The target was an anti-anti-sigma factor from Lentisphaerota; the sequence shown may be one domain of it.

Target sequence: MLLNISITSTGNEIRVKVAEQINFSNAAAFDQELLSVYGDTSKNIILDFTELDYISSAGLRSLIMCSKELAVNNKKLRCVLKKSSKIKNIFYLAGLYSVLNIEEI

Starting antibody Fv, with each chain numbered sequentially from its own first residue: VH: EVQLVESGGDLVKPGGSLKLSCAASRFKVSGRVMSWVRQTPDKRLEWVATIYFDPDDKYYPDSVKGRFTISRDNAKNTLYLQMSSLRSEDTAMYYCARRVAKAFAYWGQGTSVTVSS VL: DVVMTQTPLSLPVSLGDQASISCRSSQSLVASNGKTWLHWYLQKPGQSPKVLMYKATNRASGVSDRFSGSGSGTDFTLKISRVEAEDLGVYFCSQSLGNLVTFGAGTKLELK

Computed backbone of the complex, before any changes:
């Protein structure tokens, strides 16, 4: 399954939107896409997961690595979910609410 | 699986112009940091252009500044290098590259430009 | 301009040897955030360059653990623990500290 991802820049923000799934077949691609953003910019990064239905453990590790890199400069990775999101429980169990700046809409 | 394919290299006379293209597949050029790097006949590498996330966020070395313009067309998923006022020292293999962590992580196969009278 | 100096320019080896390639910059490559913006590339005969190491010590995806990078500030080393035929080619270092990028002249790793 190909990764459904878009990256857009507006002002001092870069929005990374992922739809459908981050699964075992595309998790490596997701890791490279995130690295291409947080490795090359000081802009604020927003992960738009409002259309994301599943994220694998490899995908979660990529988020944690991105979060750790941003924390070096005292920044938190922002993430947007729907209140009805299926991945909220995965995020809770992985401890991501304590390391990400999560906004529910 | 990322692929970059350059085209448009040619033999041109000094003072001429040329536009290079780089077609990307398996990723979108929109929102990605893209560069052109050239390899001169003596095999040295020289970076010549980078376009960052914003369309106007572009950088060049002094050797090409004012003569070369990097751009992209998101609808065609294509990166460009417009070259003008070409000189013999611009003779090189021109590579399109995608940057990751400020390194040139993916390279195309190159397109050859020769500037000669 | 940041000048990158590689030594040696040519490194003859036998297969199975250790190899060591040096890269020196005219100014520190450590940014204010502590990152070291030094990268290594390998260009095999007849091929485009490929990223080998980024940020001095990090191997790119798919690169053998026979490769290791070290150094900080202005002096950097790439080591190959056991040279294989697929390692032959030209090694380039580069810096990306600011918005401008410069490369070393290259080190050709070749059989004796």
């Amino acid at each position: 399954m190909l990764l459904n991802i878009s990256i857009t820049s507006t002002g001092n923000e870069i929005r990374v939107k992922v739809a459908e799934q981050i699964n075992f077949s595309n998790a490596a691609a997701f890791d490279q896409e995130l690295l291409s953003v947080y490795g090359d910019t000081s802009k604020n990064i927003i992960l738009d997961f409002t259309e994301l239905d599943y994220i694998s453990s490899a995908g979660l590790r990529s988020l944690i690595m991105c979060s750790k890199e941003l924390a070096v400069n005292n920044k938190k990775l922002r993430c947007v979910l729907k209140k009805s999101s299926k991945i909220k429980n995965i995020f809770y169990l992985a401890g991501l609410y304590s390391v990400l700046n999560i906004e529910e809409i | 699986e990322v692929q970059l394919v350059e085209s448009g290299g040619d033999l041109v006379k000094p003072g001429g112009s040329l536009k290079l293209s780089c077609a990307a597949s398996r990723f979108k050029v929109s929102g990605r940091v893209m560069s052109w790097v050239r390899q001169t006949p003596d095999k040295r590498l020289e970076w010549v252009a980078t376009i960052y996330f914003d369309p106007d966020d572009k950088y060049y070395p002094d050797s090409v500044k004012g003569r070369f313009t990097i751009s992209r067309d998101n609808a065609k998923n294509t990166l460009y290098l417009q070259m003008s006022s070409l000189r013999s020292e611009d003779t090189a293999m021109y590579y399109c590259a995608r940057r990751v962590a400020k390194a040139f992580a993916y390279w195309g196969q190159g397109t050859s430009v020769t500037v000669s009278s | 301009d940041v000048v990158m100096t590689q030594t040696p320019l040519s490194l003859p080896v036998s297969l199975g040897d250790q190899a060591s390639i040096s890269c020196r910059s005219s100014q520190s490559l450590v940014a204010s955030n502590g990152k070291t913006w030094l990268h290594w590339y390998l260009q095999k005969p007849g091929q485009s360059p490929k990223v080998l190491m980024y940020k001095a010590t990090n191997r790119a995806s798919g690169v053998s653990d026979r490769f290791s990078g070290s150094g900080s500030g202005t002096d950097f080393t790439l080591k190959i623990s056991r040279v294989e035929a697929e390692d032959l080619g030209v090694y380039f270092c580069s810096q990306s500290l600011g918005n401008l990028v410069t490369f070393g002249a290259g080190t050709k790793l070749e059989l004796k």

All structures and binding outcomes described here were computed, and none was measured in the laboratory.

The first candidate combined S to Y at heavy-chain position 30 with V to S at heavy-chain position 100. Its binding to the target was predicted to fall far short of the starting design's, so the starting design remained the current lead. S30, in CDR-H1, had made only slight contact with the target's I7, whereas V100, in CDR-H3, had packed against the target's L35 and S36. Neither new side chain could be placed reliably. S is smaller and more polar than V, which probably suited L35 poorly, but the two swaps were not separated.

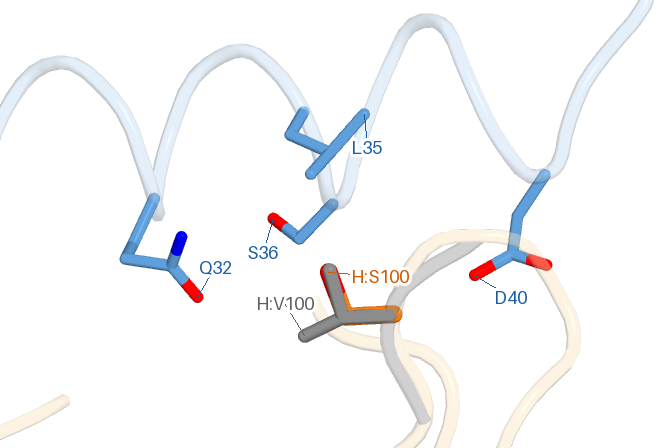
Close-up of V to S at heavy-chain position 100, laid onto the earlier design's pose, with the old side chain in gray, the new one in orange and the target's Q32, L35, S36 and D40 in blue. In every panel, a dashed line is a polar contact in that particular model; the text counts only contacts that most of the models share.

With the current lead as the baseline, F to L at heavy-chain position 53 was predicted to lower affinity for the target by a large margin, and it was not carried forward. F53 sits in CDR-H2, where its ring had packed against the target's I14, D40 and T41. The model gave no dependable position for L53. L is also hydrophobic, but it is smaller and has no aromatic ring, so it may have covered this mixed patch less fully.

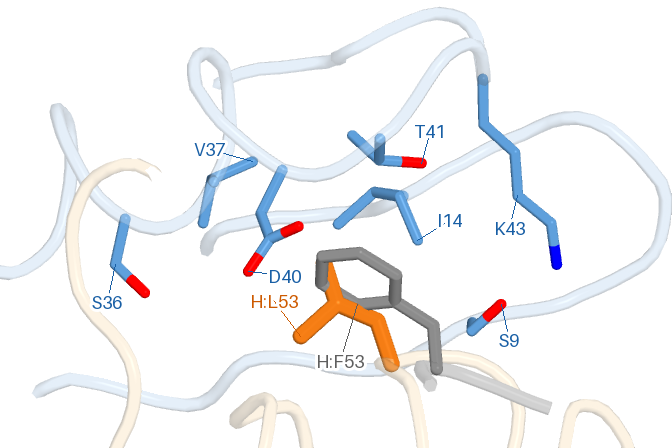
Close-up of F to L at heavy-chain position 53, with the target's S9, I14, S36, V37, D40, T41 and K43.

The next change was Y to I at heavy-chain position 52. Its predicted effect on the binder's hold on the target was a much looser one, and the current lead stayed in place. Y52, also in CDR-H2, had made only a glancing contact with the target's D40, and the placement of I52 was too uncertain to interpret. A likely factor is that I has no polar group to offer the acidic D40, although so light an original contact does not fully account for so large a loss.

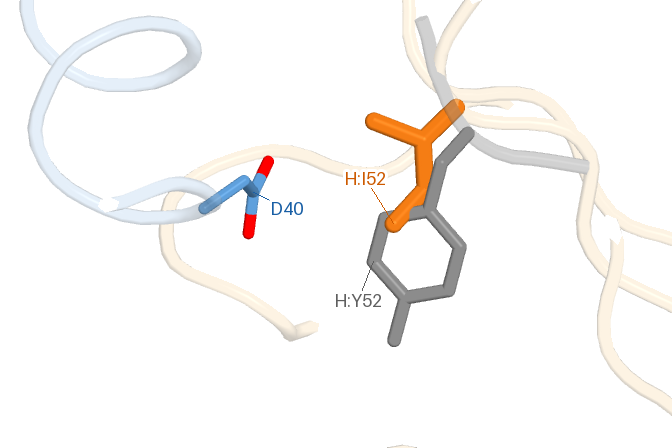
Close-up of Y to I at heavy-chain position 52, with the target's D40.

Versus the current lead, A to V at heavy-chain position 101 together with K to N at light-chain position 35 was predicted to bind worse, and the pair was dropped. A101, in CDR-H3, had packed against the target's L35, while K35, in CDR-L1, had formed a salt bridge with the target's E69. Neither replacement was positioned with confidence. V is bulkier than A and may have crowded its surroundings, but the result cannot be assigned to either swap.

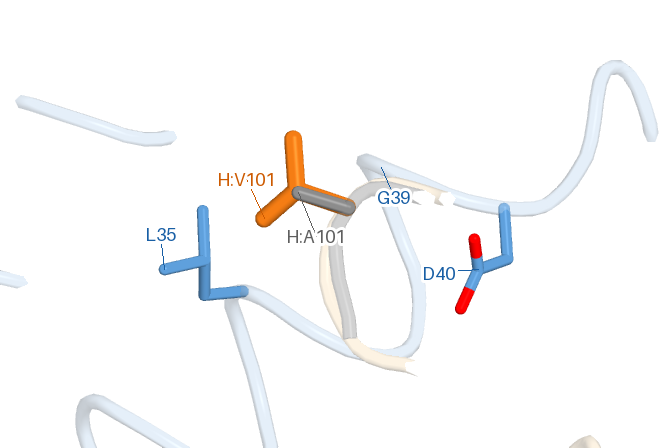
Close-up of A to V at heavy-chain position 101, with the target's L35, G39 and D40.

The candidate bearing V to I at heavy-chain position 100 was predicted to outperform the current lead, and it became the new lead. V100 had packed against the target's L35 and S36; I100 kept both contacts in the model and added packing against Q32. The larger hydrophobic side chain probably covered more of this surface, without introducing a polar group beside L35.

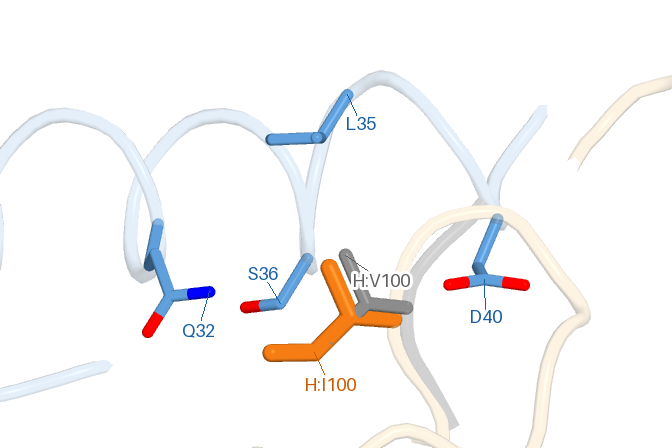
Close-up of V to I at heavy-chain position 100, with the target's Q32, L35, S36 and D40.

Another candidate paired R to F at heavy-chain position 32 with I to S at heavy-chain position 100. Its binding to the target was predicted to be far weaker than the current lead's, and neither swap was kept. R32, in CDR-H1, had packed against the target's I7 and formed a salt bridge with E33, while I100 had packed against Q32, L35 and S36. Both new side chains lacked a trustworthy pose. F cannot supply the charge that paired with E33, and S lacks the hydrophobic bulk of I, so either loss could have contributed.

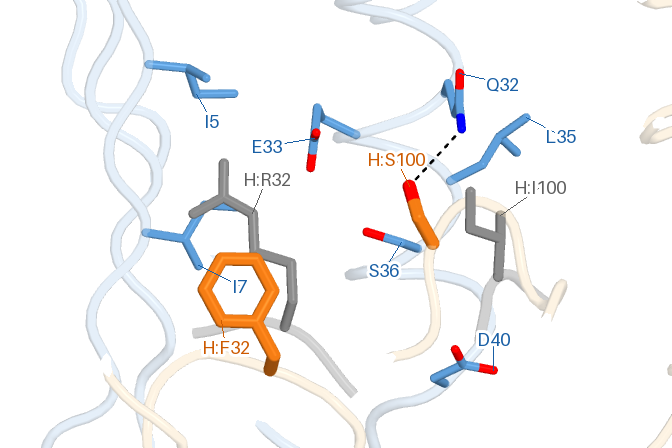
Close-up of R to F at heavy-chain position 32 and I to S at heavy-chain position 100, with the target's I5, I7, Q32, E33, L35, S36 and D40.

With the current lead as the baseline, D to S at heavy-chain position 54 plus K to Y at light-chain position 35 was predicted to lower affinity for the target greatly, leaving the lead unchanged. D54, in CDR-H2, had hydrogen-bonded to the target's S9 and formed a salt bridge with K43; light-chain K35 had bridged to E69. The new side chains were not confidently modelled. Each swap replaced a charged residue with a neutral one opposite a charged target residue, a plausible cost at both sites, but their shares are unknown.

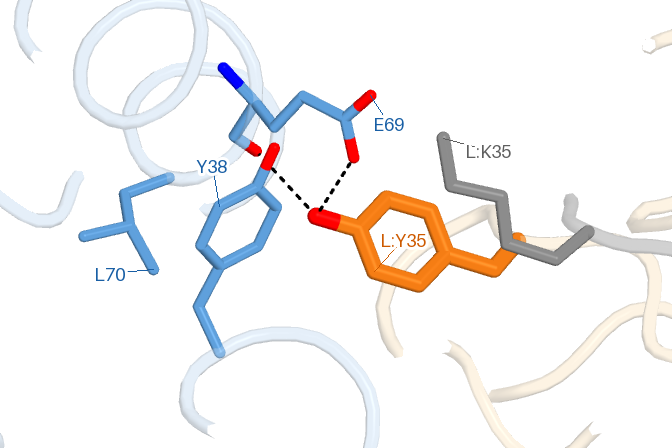
Close-up of K to Y at light-chain position 35, with the target's Y38, E69 and L70.

The following change was R to H at heavy-chain position 98. The binder's predicted hold on the target became much looser, and R98 was retained. This CDR-H3 residue had formed a salt bridge with the target's E33 and a hydrogen bond to S36. H98 had no clear predicted placement. H is shorter than R and mostly uncharged near neutral pH, so it was probably a poorer partner for the acidic E33.

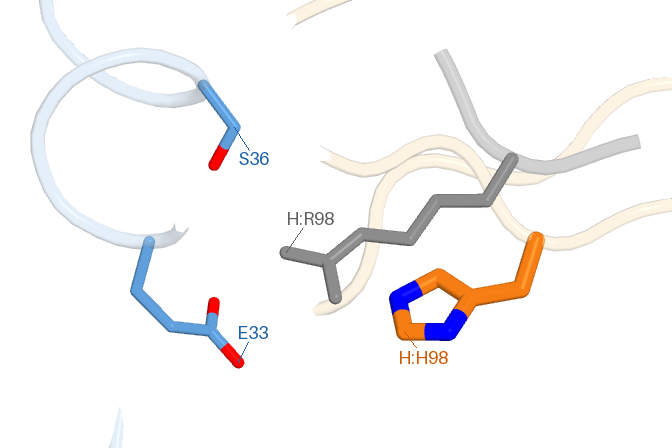
Close-up of R to H at heavy-chain position 98, with the target's E33 and S36.

Versus the current lead, A to F at heavy-chain position 105 together with K to N at light-chain position 35 was predicted to bind better, and both swaps were carried forward. A105, in CDR-H3, had no steady target contact, and F105 gained only a light one with Q32. At the light-chain site, the salt bridge from K35 to the target's E69 gave way to a hydrogen bond from N35. N is polar and could still engage E69 without a charge. These modest contact changes do not show which swap brought the gain.

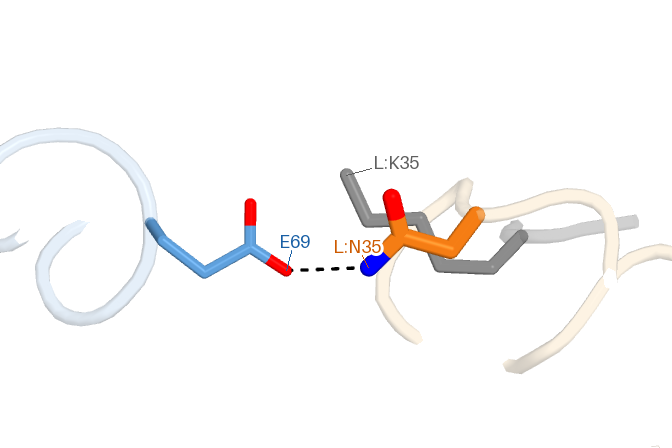
Close-up of K to N at light-chain position 35, with the target's E69.

The candidate bearing Y to R at heavy-chain position 52 was predicted to outperform the current lead, and it took over that role. Where Y52 had only brushed the target's D40, the side chain of R52 formed a salt bridge with D40 and a hydrogen bond to its backbone. A backbone hydrogen bond from heavy-chain K102 to D40 was lost in the same model. The positive charge of R, set against the acidic D40, probably more than made up for that loss.

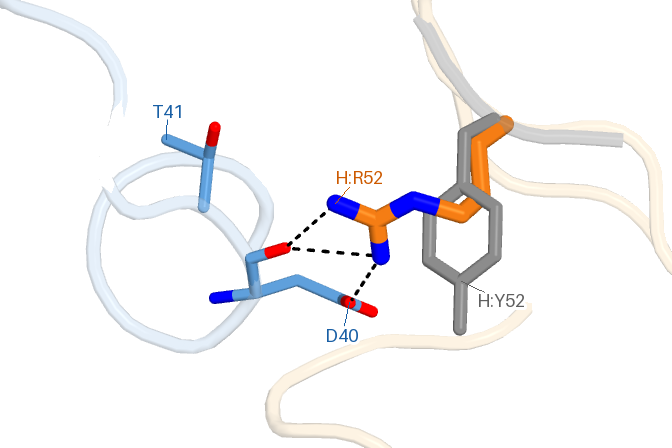
Close-up of Y to R at heavy-chain position 52, with the target's D40 and T41.

D to S at heavy-chain position 54 was then tried alone. This candidate's binding to the target was predicted to underperform the current lead's, so D54 stayed. The hydrogen bond to the target's S9 and the salt bridge with K43 were replaced by slight contact with both residues. Heavy-chain V33 gained packing against D40, evidently without compensating. S is small and neutral, so the loss of a negative charge facing K43 is the likely reason.

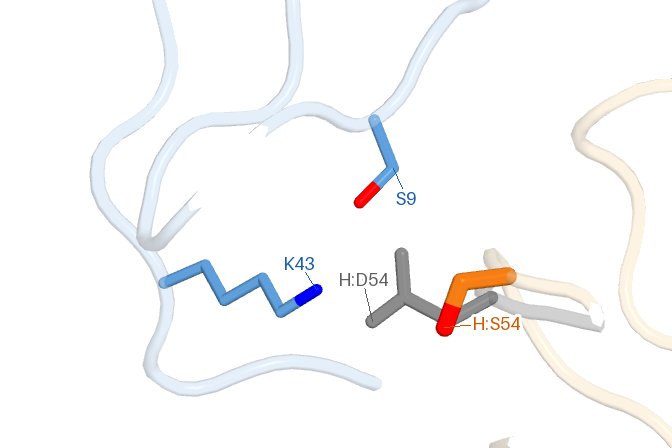
Close-up of D to S at heavy-chain position 54, with the target's S9 and K43.

With the current lead as the baseline, R to W at heavy-chain position 52 plus A to S at light-chain position 60 was predicted to lower affinity for the target sharply, and the pair was rejected. W52 packed against the target's D40 but lost R52's salt bridge and hydrogen bond. Heavy-chain A101 and K102 gained backbone hydrogen bonds to D40, while D54 lost its contacts with S9 and K43, and R99 lost a salt bridge with D40. Light-chain position 60, in the framework, had no steady target contact before or after. W carries no charge to balance D40, which probably mattered, though the swaps were tested together.

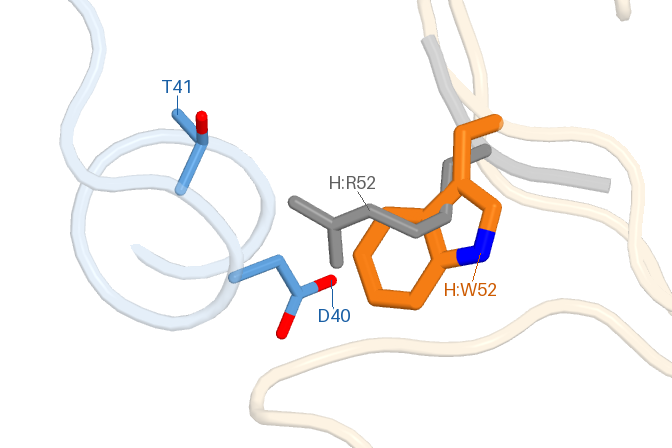
Close-up of R to W at heavy-chain position 52, with the target's D40 and T41.

The next change joined R to L at heavy-chain position 98 with F to T at heavy-chain position 105. Its predicted effect was a far looser hold on the target, and the current lead was kept. R98 had formed a salt bridge with the target's E33, and F105 had lightly touched Q32. The model could not settle either new side chain. L cannot pair with the charge on E33, a probable contributor, while the share due to position 105 remains unresolved.

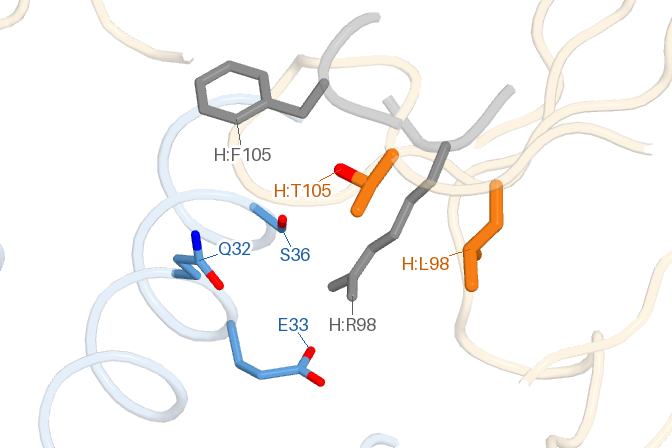
Close-up of R to L at heavy-chain position 98 and F to T at heavy-chain position 105, with the target's Q32, E33 and S36.

Versus the current lead, R to K at heavy-chain position 32 was predicted to bind worse, and R32 was retained. K32 kept the packing against the target's I7 and the salt bridge with E33. The model even added packing from heavy-chain V33 to D40 and a hydrogen bond from heavy-chain R98 to S36. The listed contacts therefore do not explain the decline; positive charge alone was evidently not enough to match R here.

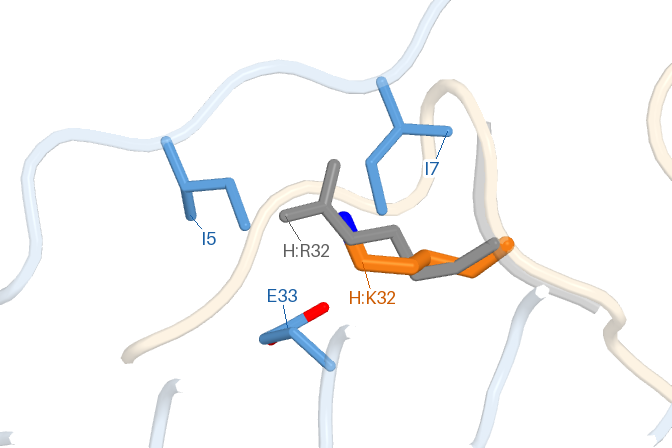
Close-up of R to K at heavy-chain position 32, with the target's I5, I7 and E33.

The candidate bearing S to G at heavy-chain position 30 was predicted to perform about the same as the current lead, and it was not adopted. Both S30 and G30 made only slight contact with the target's I7, although the variant's model also showed a hydrogen bond from heavy-chain R98 to S36. With so little contact at stake, removing the small S side chain probably cost little.

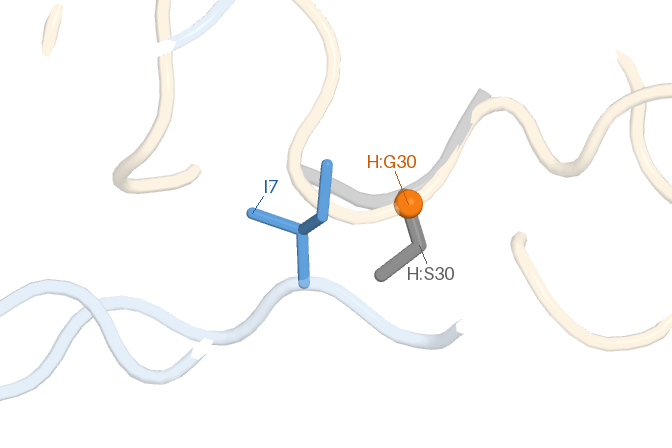
Close-up of S to G at heavy-chain position 30, with the target's I7.

A further candidate combined D to E at heavy-chain position 54 with Y to V at light-chain position 54. Its binding to the target was predicted to be weaker than the current lead's, and neither swap was kept. E54 preserved the hydrogen bond to the target's S9 and the salt bridge with K43, and added packing against S9. Light-chain Y54, in CDR-L2, had packed against L35, but V54 made no steady contact. Heavy-chain K102 gained a backbone hydrogen bond to D40. Loss of the aromatic Y may have outweighed the gains, although the pairing leaves this uncertain.

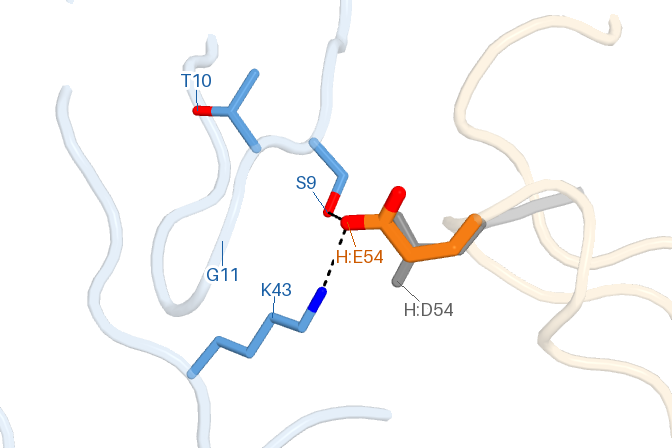
Close-up of D to E at heavy-chain position 54, with the target's S9, T10, G11 and K43.

The best design overall was therefore the candidate that introduced heavy-chain R52. Relative to the start, it carried R52, I100 and F105 in the heavy chain and N35 in the light chain, and it was predicted to bind far better than the starting design.

Final design: VH: EVQLVESGGDLVKPGGSLKLSCAASRFKVSGRVMSWVRQTPDKRLEWVATIRFDPDDKYYPDSVKGRFTISRDNAKNTLYLQMSSLRSEDTAMYYCARRIAKAFFYWGQGTSVTVSS VL: DVVMTQTPLSLPVSLGDQASISCRSSQSLVASNGNTWLHWYLQKPGQSPKVLMYKATNRASGVSDRFSGSGSGTDFTLKISRVEAEDLGVYFCSQSLGNLVTFGAGTKLELK

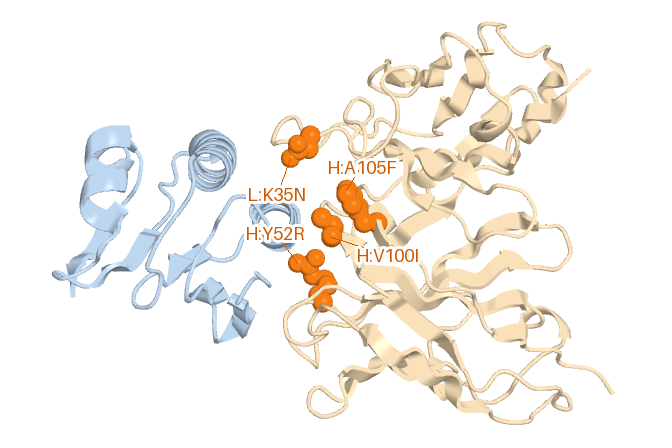
The whole final complex, with the target in pale blue, the binder in pale orange and the side chains that differ from the start as orange spheres.

Taken together, the predictions favored a binder that matched the target's charges around a hydrophobic center. In the heavy chain, position 52 favored a positively charged R facing D40; Y was weaker, I weaker still, and W fared badly alongside a second swap. Position 54 favored D, which engaged S9 and K43; S was worse on its own, while E was tested only with another change. Positions 32 and 98 both favored R near E33. K was a poorer substitute at 32 and H a much poorer one at 98, and the uncharged replacements F and L also did badly, though only in pairs.

Between these charges, heavy-chain position 100 favored a bulky hydrophobic side chain against Q32, L35 and S36: I surpassed V, and both candidates with S there failed in combination. Position 53 favored the aromatic F over L. Small A101 packed against L35, and enlarging it to V remains a doubtful move, since that was tried only in a pair. Position 30 tolerated G, while the result with Y was confounded.

In the light chain, N35 was compatible with the best design through its hydrogen bond to E69, but its separate effect is unknown, as is that of heavy-chain F105. Keeping light-chain Y54 against L35 is a reasonable but unisolated preference. The main things to avoid were removing charges that face D40, E33 or K43, and placing a small polar residue against L35.